# A nanobody against a DUF3617 family protein

The target is a DUF3617 family protein from Alphaproteobacteria, and the sequence used may be just one domain of it.

Target: MFGQLRPGTWGIRERGEDRARRVCLRSERDLVQLRHRGQSCRRIVIEDNASAATIQYSCGGSGYGRTSIRRESPDLVQLRTDGFDGGAPFSFEAEGRRVGDCR

Starting nanobody: EVQLVESGGGLVQTGGSLRLSCTASGSITRFAFMGWYRQVPGTQYELVAGILSFGVTYYEDSVKGRFTISRDNAKNTLYLQMNSLKPEDTGMYYCAGAPHGSSKLSWGQGTQVTVSS

The site lies on β-strands, where the target's Tyr64, Phe84, Pro89 and Phe90 offer nonpolar surface beside the polar Gln56, Arg66, Asp82 and Ser91. Numbering is sequential along each chain and follows no antibody scheme. All structures and outcomes here are computational predictions rather than measured results.

Each variant is built on the working design, the best so far, and compared with it. Swapped residues always belong to the nanobody.

## A32F + G101L

This variant ranks far lower. In CDR1, Ala32 only grazes the target's Asp82 and Ser91, while Gly101 in CDR3 hydrogen-bonds to Ser91 through its backbone. With both enlarged, no reliable complex emerges. Crowding is plausible, but either swap could be responsible.

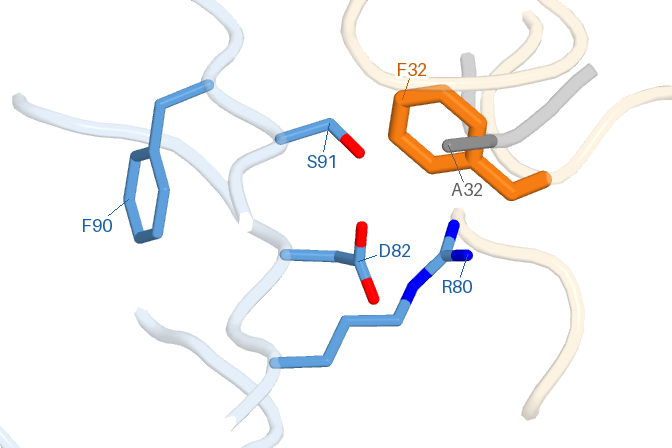
A32F beside Arg80, Asp82, Phe90 and Ser91, with the old side chain gray, the new one orange and target residues blue. Here and below, any dashes link polar atoms that lie close in one sampled model; the text counts only contacts that most of the models share.

## P99D + S102L

The calculation disfavors these CDR3 swaps. Pro99 lightly touches the target's Ser91, and Ser102 makes a backbone-to-backbone hydrogen bond with it. The variant cannot be placed with confidence, so the cause is uncertain, though an altered loop shape could disturb that pairing.

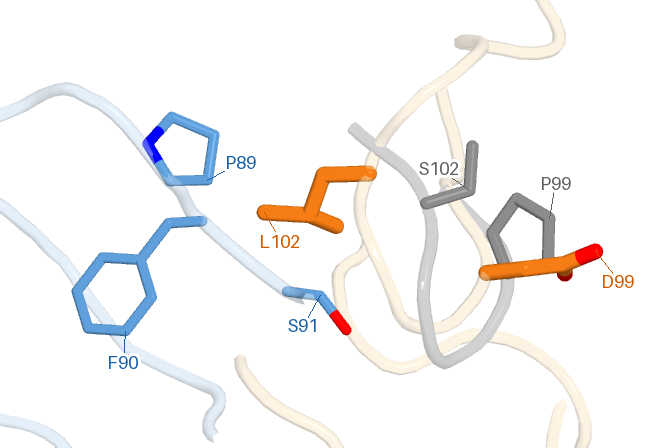
S102L and P99D, overlaid on the earlier design's pose, near the target's Pro89, Phe90 and Ser91.

## A98L + H100F

The pair is predicted to strengthen binding greatly and becomes the working design. Ala98 in CDR3 has no steady partner, whereas leucine reaches the target's Pro89 and Phe90. His100 hydrogen-bonds to and rests against the target's Arg80; phenylalanine gives that up and lies against Asp82, as the nanobody's Ala32 now does too. Added nonpolar burial probably outweighs the lost bond, although neither swap is tested alone.

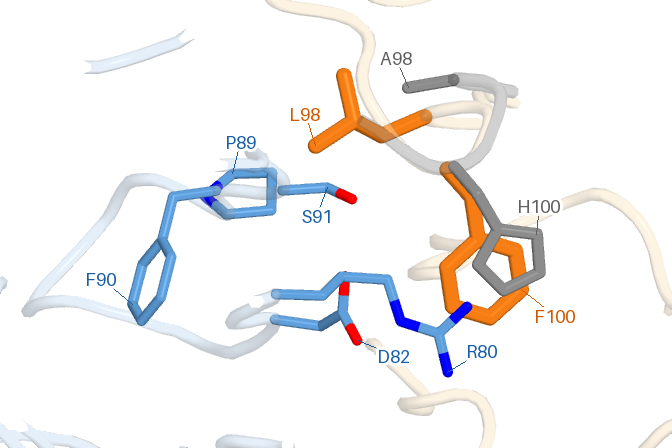
H100F and A98L among the target's Arg80, Asp82, Pro89, Phe90 and Ser91.

## Y58P

Proline at this CDR2 position ranks higher and is carried forward. Both side chains rest against the target's Phe84, so the contacts do not explain the gain. A smaller nonpolar residue may simply fit more easily.

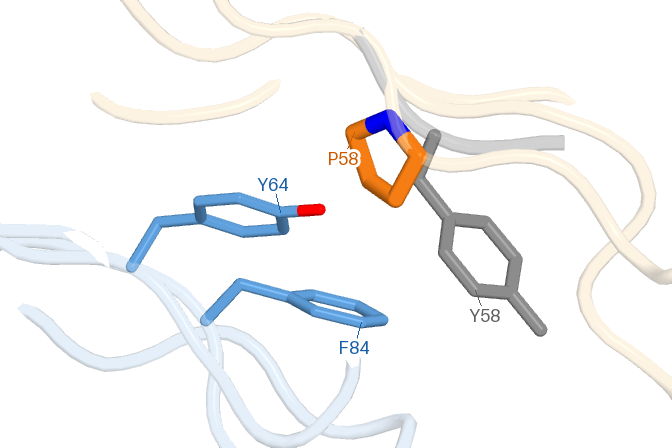
Y58P beside the target's Tyr64 and Phe84.

## P58I + P99L + S102T + K104A

These swaps are favored by the calculation, and all pass into the working design. Ile58 keeps the target's Phe84 and adds Tyr64, which the nanobody's Leu52 now also meets, while its Phe33 loses Phe84. In CDR3, positions 99 and 102 still only brush the target's Ser91, and 104 remains without a steady partner. A branched hydrocarbon suits the space between aromatic rings, but the credit belongs to the set.

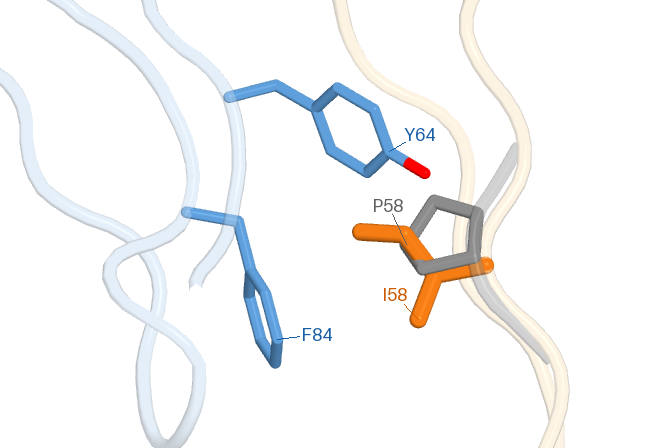
P58I with the target's Tyr64 and Phe84.

## S53E + L98V

The calculation strongly disfavors this combination and yields no dependable pose. Ser53 in CDR2 hydrogen-bonds to the target's Arg66 and Asp82; glutamate would bring extra length and a negative charge close to that aspartate. Valine, meanwhile, may fall short of the target's Pro89 and Phe90, which Leu98 reaches. The two effects cannot be separated.

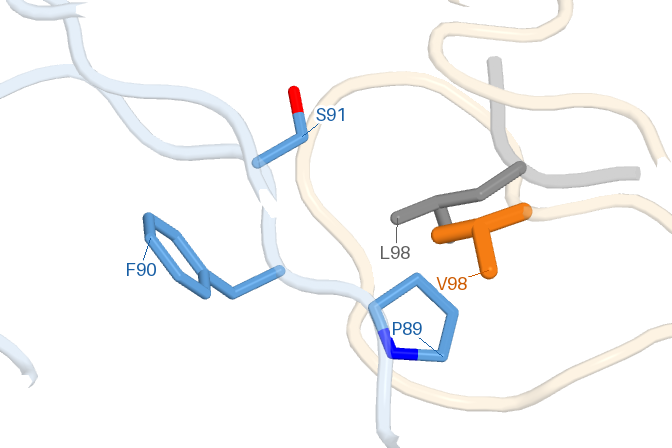
L98V near the target's Pro89, Phe90 and Ser91.

## L52W

Tryptophan ranks far lower. Leu52 in CDR2 nestles against the target's Tyr64, Gly83 and Phe84, and its replacement leaves no trustworthy model of the complex. The indole is probably too large for this space.

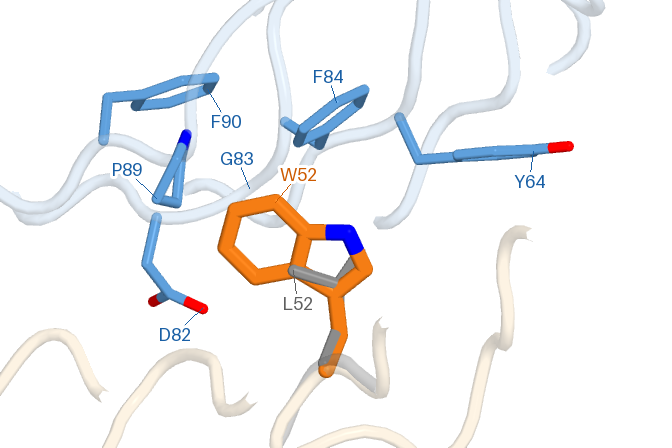
L52W, overlaid on the earlier design's pose, with the target's Tyr64, Asp82, Gly83, Phe84, Pro89 and Phe90.

## I58Y

Restoring tyrosine is predicted to weaken binding sharply. It keeps the target's Phe84 but loses Tyr64. The nanobody's Leu52 also loses Tyr64, and Ser53 its hydrogen bond to Asp82, while Phe33 regains Phe84. The bulky ring seems to change how CDR2 sits, consistent with the earlier preference for proline over tyrosine.

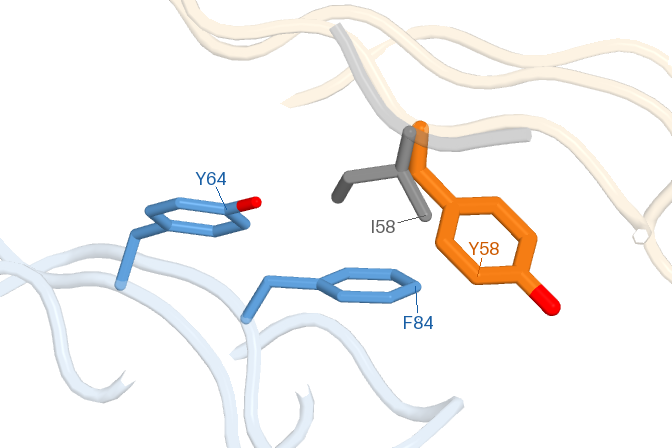
I58Y beside the target's Tyr64 and Phe84.

## T29S + A32S + V56Y + I58Y

Together these swaps rank much lower. Position 29 in CDR1 stays without a steady contact, Ser32 keeps the target's Asp82, and Tyr56 in CDR2 meets Tyr64 as valine does. Position 58 again loses Tyr64, while the nanobody's Phe33 gains Phe84 and its Phe54 gains Asp82. Since I58Y is so costly alone, the result says little about its companions.

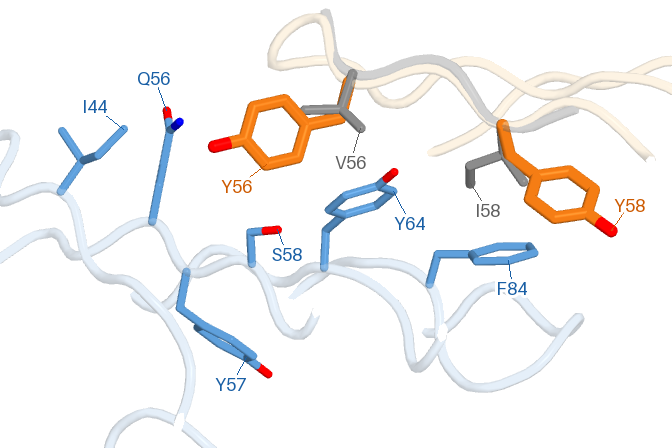
V56Y and I58Y with the target's Ile44, Gln56, Tyr57, Ser58, Tyr64 and Phe84.

## F54T

The swap is disfavored by the calculation. Phe54 in CDR2 spreads across the target's Gln56, Tyr64, Gly65 and Arg66, whereas threonine retains only Gln56 and Arg66. The nanobody's Phe33 picks up Phe84. A flat ring can cover a glycine and lie along an arginine, which threonine is probably too small to do as well.

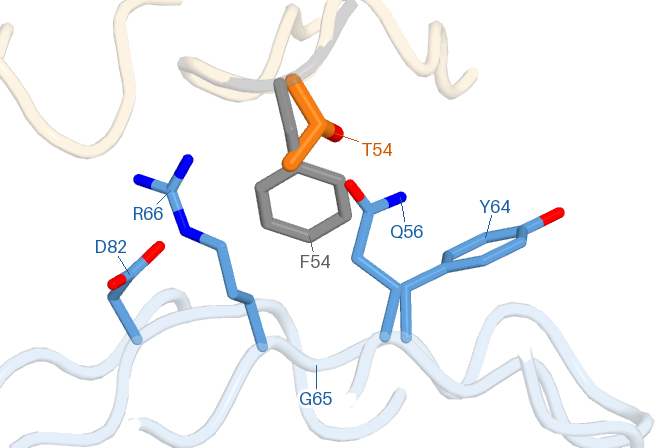
F54T against the target's Gln56, Tyr64, Gly65, Arg66 and Asp82.

## F54L

Predicted binding is much weaker with leucine, which holds only the target's Arg66. The nanobody's Leu52 loses Phe84 and Ser53 its bond to Asp82, while Phe33 gains Phe84. Leucine is more hydrophobic than threonine yet suffers more, suggesting that the shape of the ring matters beyond its nonpolar character.

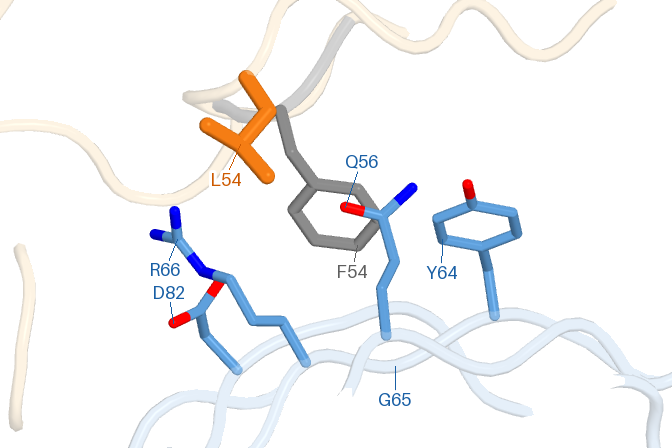
F54L against the target's Gln56, Tyr64, Gly65, Arg66 and Asp82.

## A32L + F33Y + V56I + L105I

This set ranks far below the working design. Ala32, Phe33 and Val56 rest against the target's Asp82, Pro89 and Tyr64 respectively, and Leu105 in CDR3 skims Pro89. The variant has no convincing pose. Enlarging side chains already in contact may crowd the interface, but no single swap can be blamed.

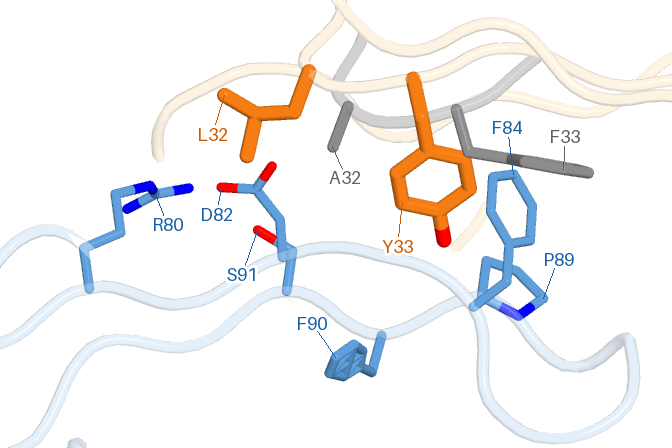
F33Y and A32L near the target's Arg80, Asp82, Phe84, Pro89, Phe90 and Ser91.

## L99Y

The ranking is essentially unchanged, and the working design keeps leucine. Either residue makes only glancing contact with the target's Ser91, so this side chain probably contributes little.

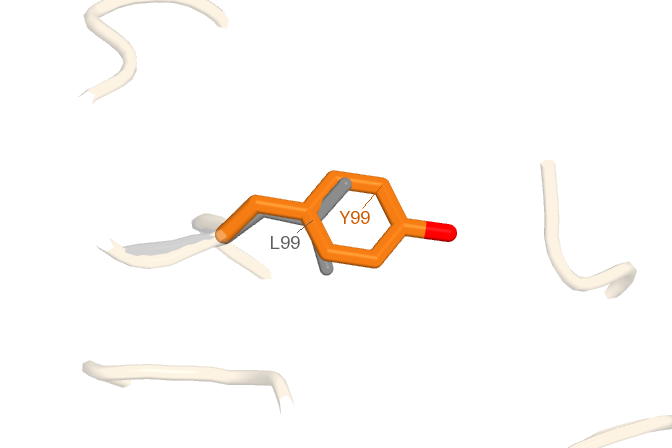
L99Y, with no target residue close enough to be drawn.

## L52A

Alanine is heavily disfavored by the calculation. It keeps the target's Tyr64 but loses Gly83 and Phe84, and the nanobody's Ser53 no longer bonds to Asp82. New contacts from Phe33 to the target's Phe84 and from Phe54 to its Asp82 do not compensate. Taken with L52W, this suggests a space that leucine fills and alanine leaves partly empty.

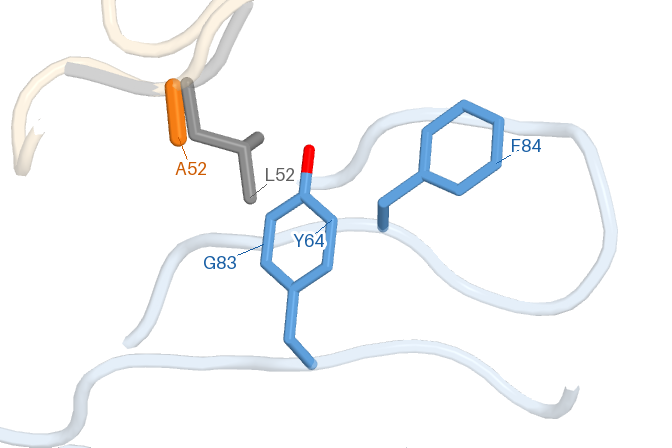
L52A with the target's Tyr64, Gly83 and Phe84.

## A32S + I58Y

The variant ranks far lower. Ser32 preserves the contact with the target's Asp82, but positions 58 and 52 both lose Tyr64, and the nanobody's Phe33 returns to Phe84. This largely repeats I58Y alone, leaving serine's own effect unresolved.

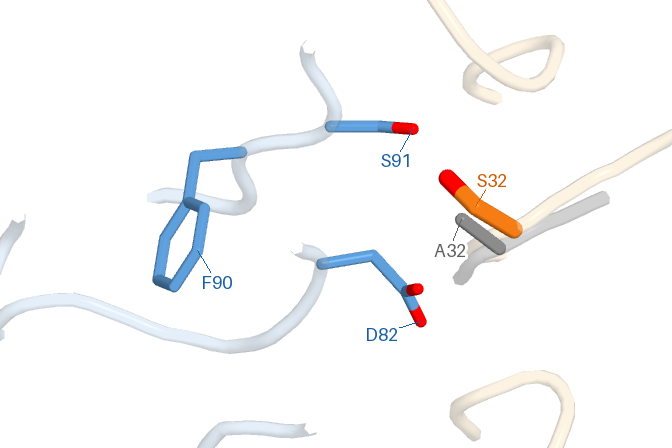
A32S near the target's Asp82, Phe90 and Ser91.

## A32G + L52Q + S53G + F54L

A large loss of binding is predicted, and the pose becomes uncertain. The swaps remove the methyl that meets the target's Asp82, put an amide beside its Tyr64 and Phe84, delete the hydroxyl near Arg66 and Asp82, and take away the ring over Gly65. F54L is very costly by itself, so the others cannot be judged individually.

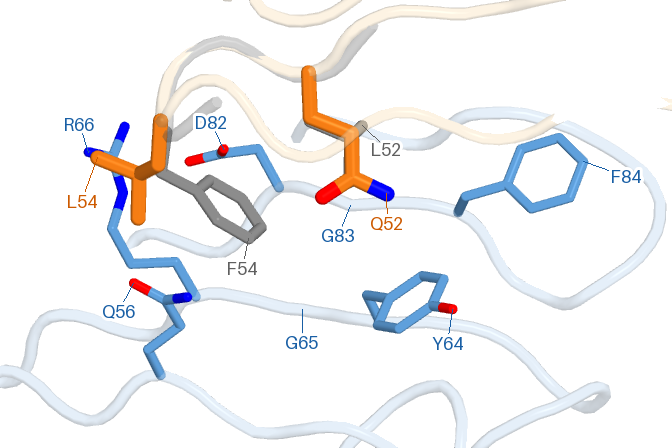
F54L and L52Q, overlaid on the earlier design's pose, with the target's Gln56, Tyr64, Gly65, Arg66, Asp82, Gly83 and Phe84.

## The final design

The best design carries Y58I + A98L + P99L + H100F + S102T + K104A relative to the start. It ranks far higher than the starting nanobody, and its interface is predicted with confidence.

Final nanobody: EVQLVESGGGLVQTGGSLRLSCTASGSITRFAFMGWYRQVPGTQYELVAGILSFGVTIYEDSVKGRFTISRDNAKNTLYLQMNSLKPEDTGMYYCAGLLFGTSALSWGQGTQVTVSS

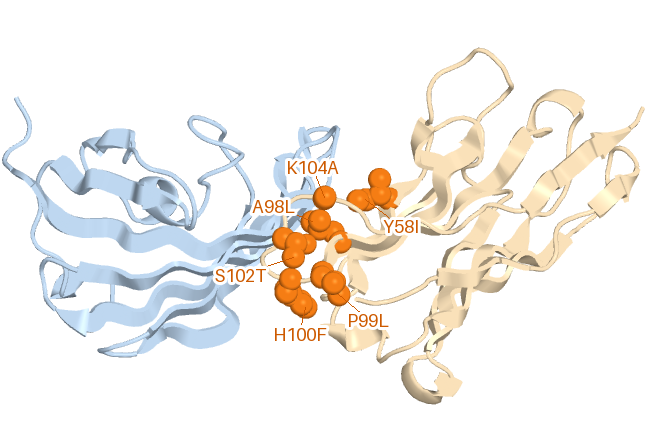
The final complex, with the target pale blue, the nanobody pale orange and the side chains that differ from the start as orange spheres.

## What the target wants

The predictions favor a closely fitted CDR2. Single swaps support a medium-sized aliphatic residue, leucine, at 52 against the target's Tyr64, Gly83 and Phe84; an aromatic ring at 54 across Gln56, Tyr64, Gly65 and Arg66; and isoleucine over tyrosine at 58, bridging Tyr64 and Phe84. The small polar Ser53 supplies hydrogen bonds to the target's Arg66 and Asp82.

In CDR3, the nonpolar Leu98 and Phe100 are favored as a pair, covering the target's Pro89, Phe90 and Asp82, while Gly101 bonds to Ser91 through its backbone. Position 99 accepts leucine or tyrosine. The nanobody's Ala32, Phe33, Val56 and framework Leu47 complete the interface.

The calculations argue against making 52 much larger or smaller, removing the ring at 54, or returning tyrosine to 58. Bulk at 32 or 101 and a negative charge at 53 also look risky, though that evidence comes only from combined swaps.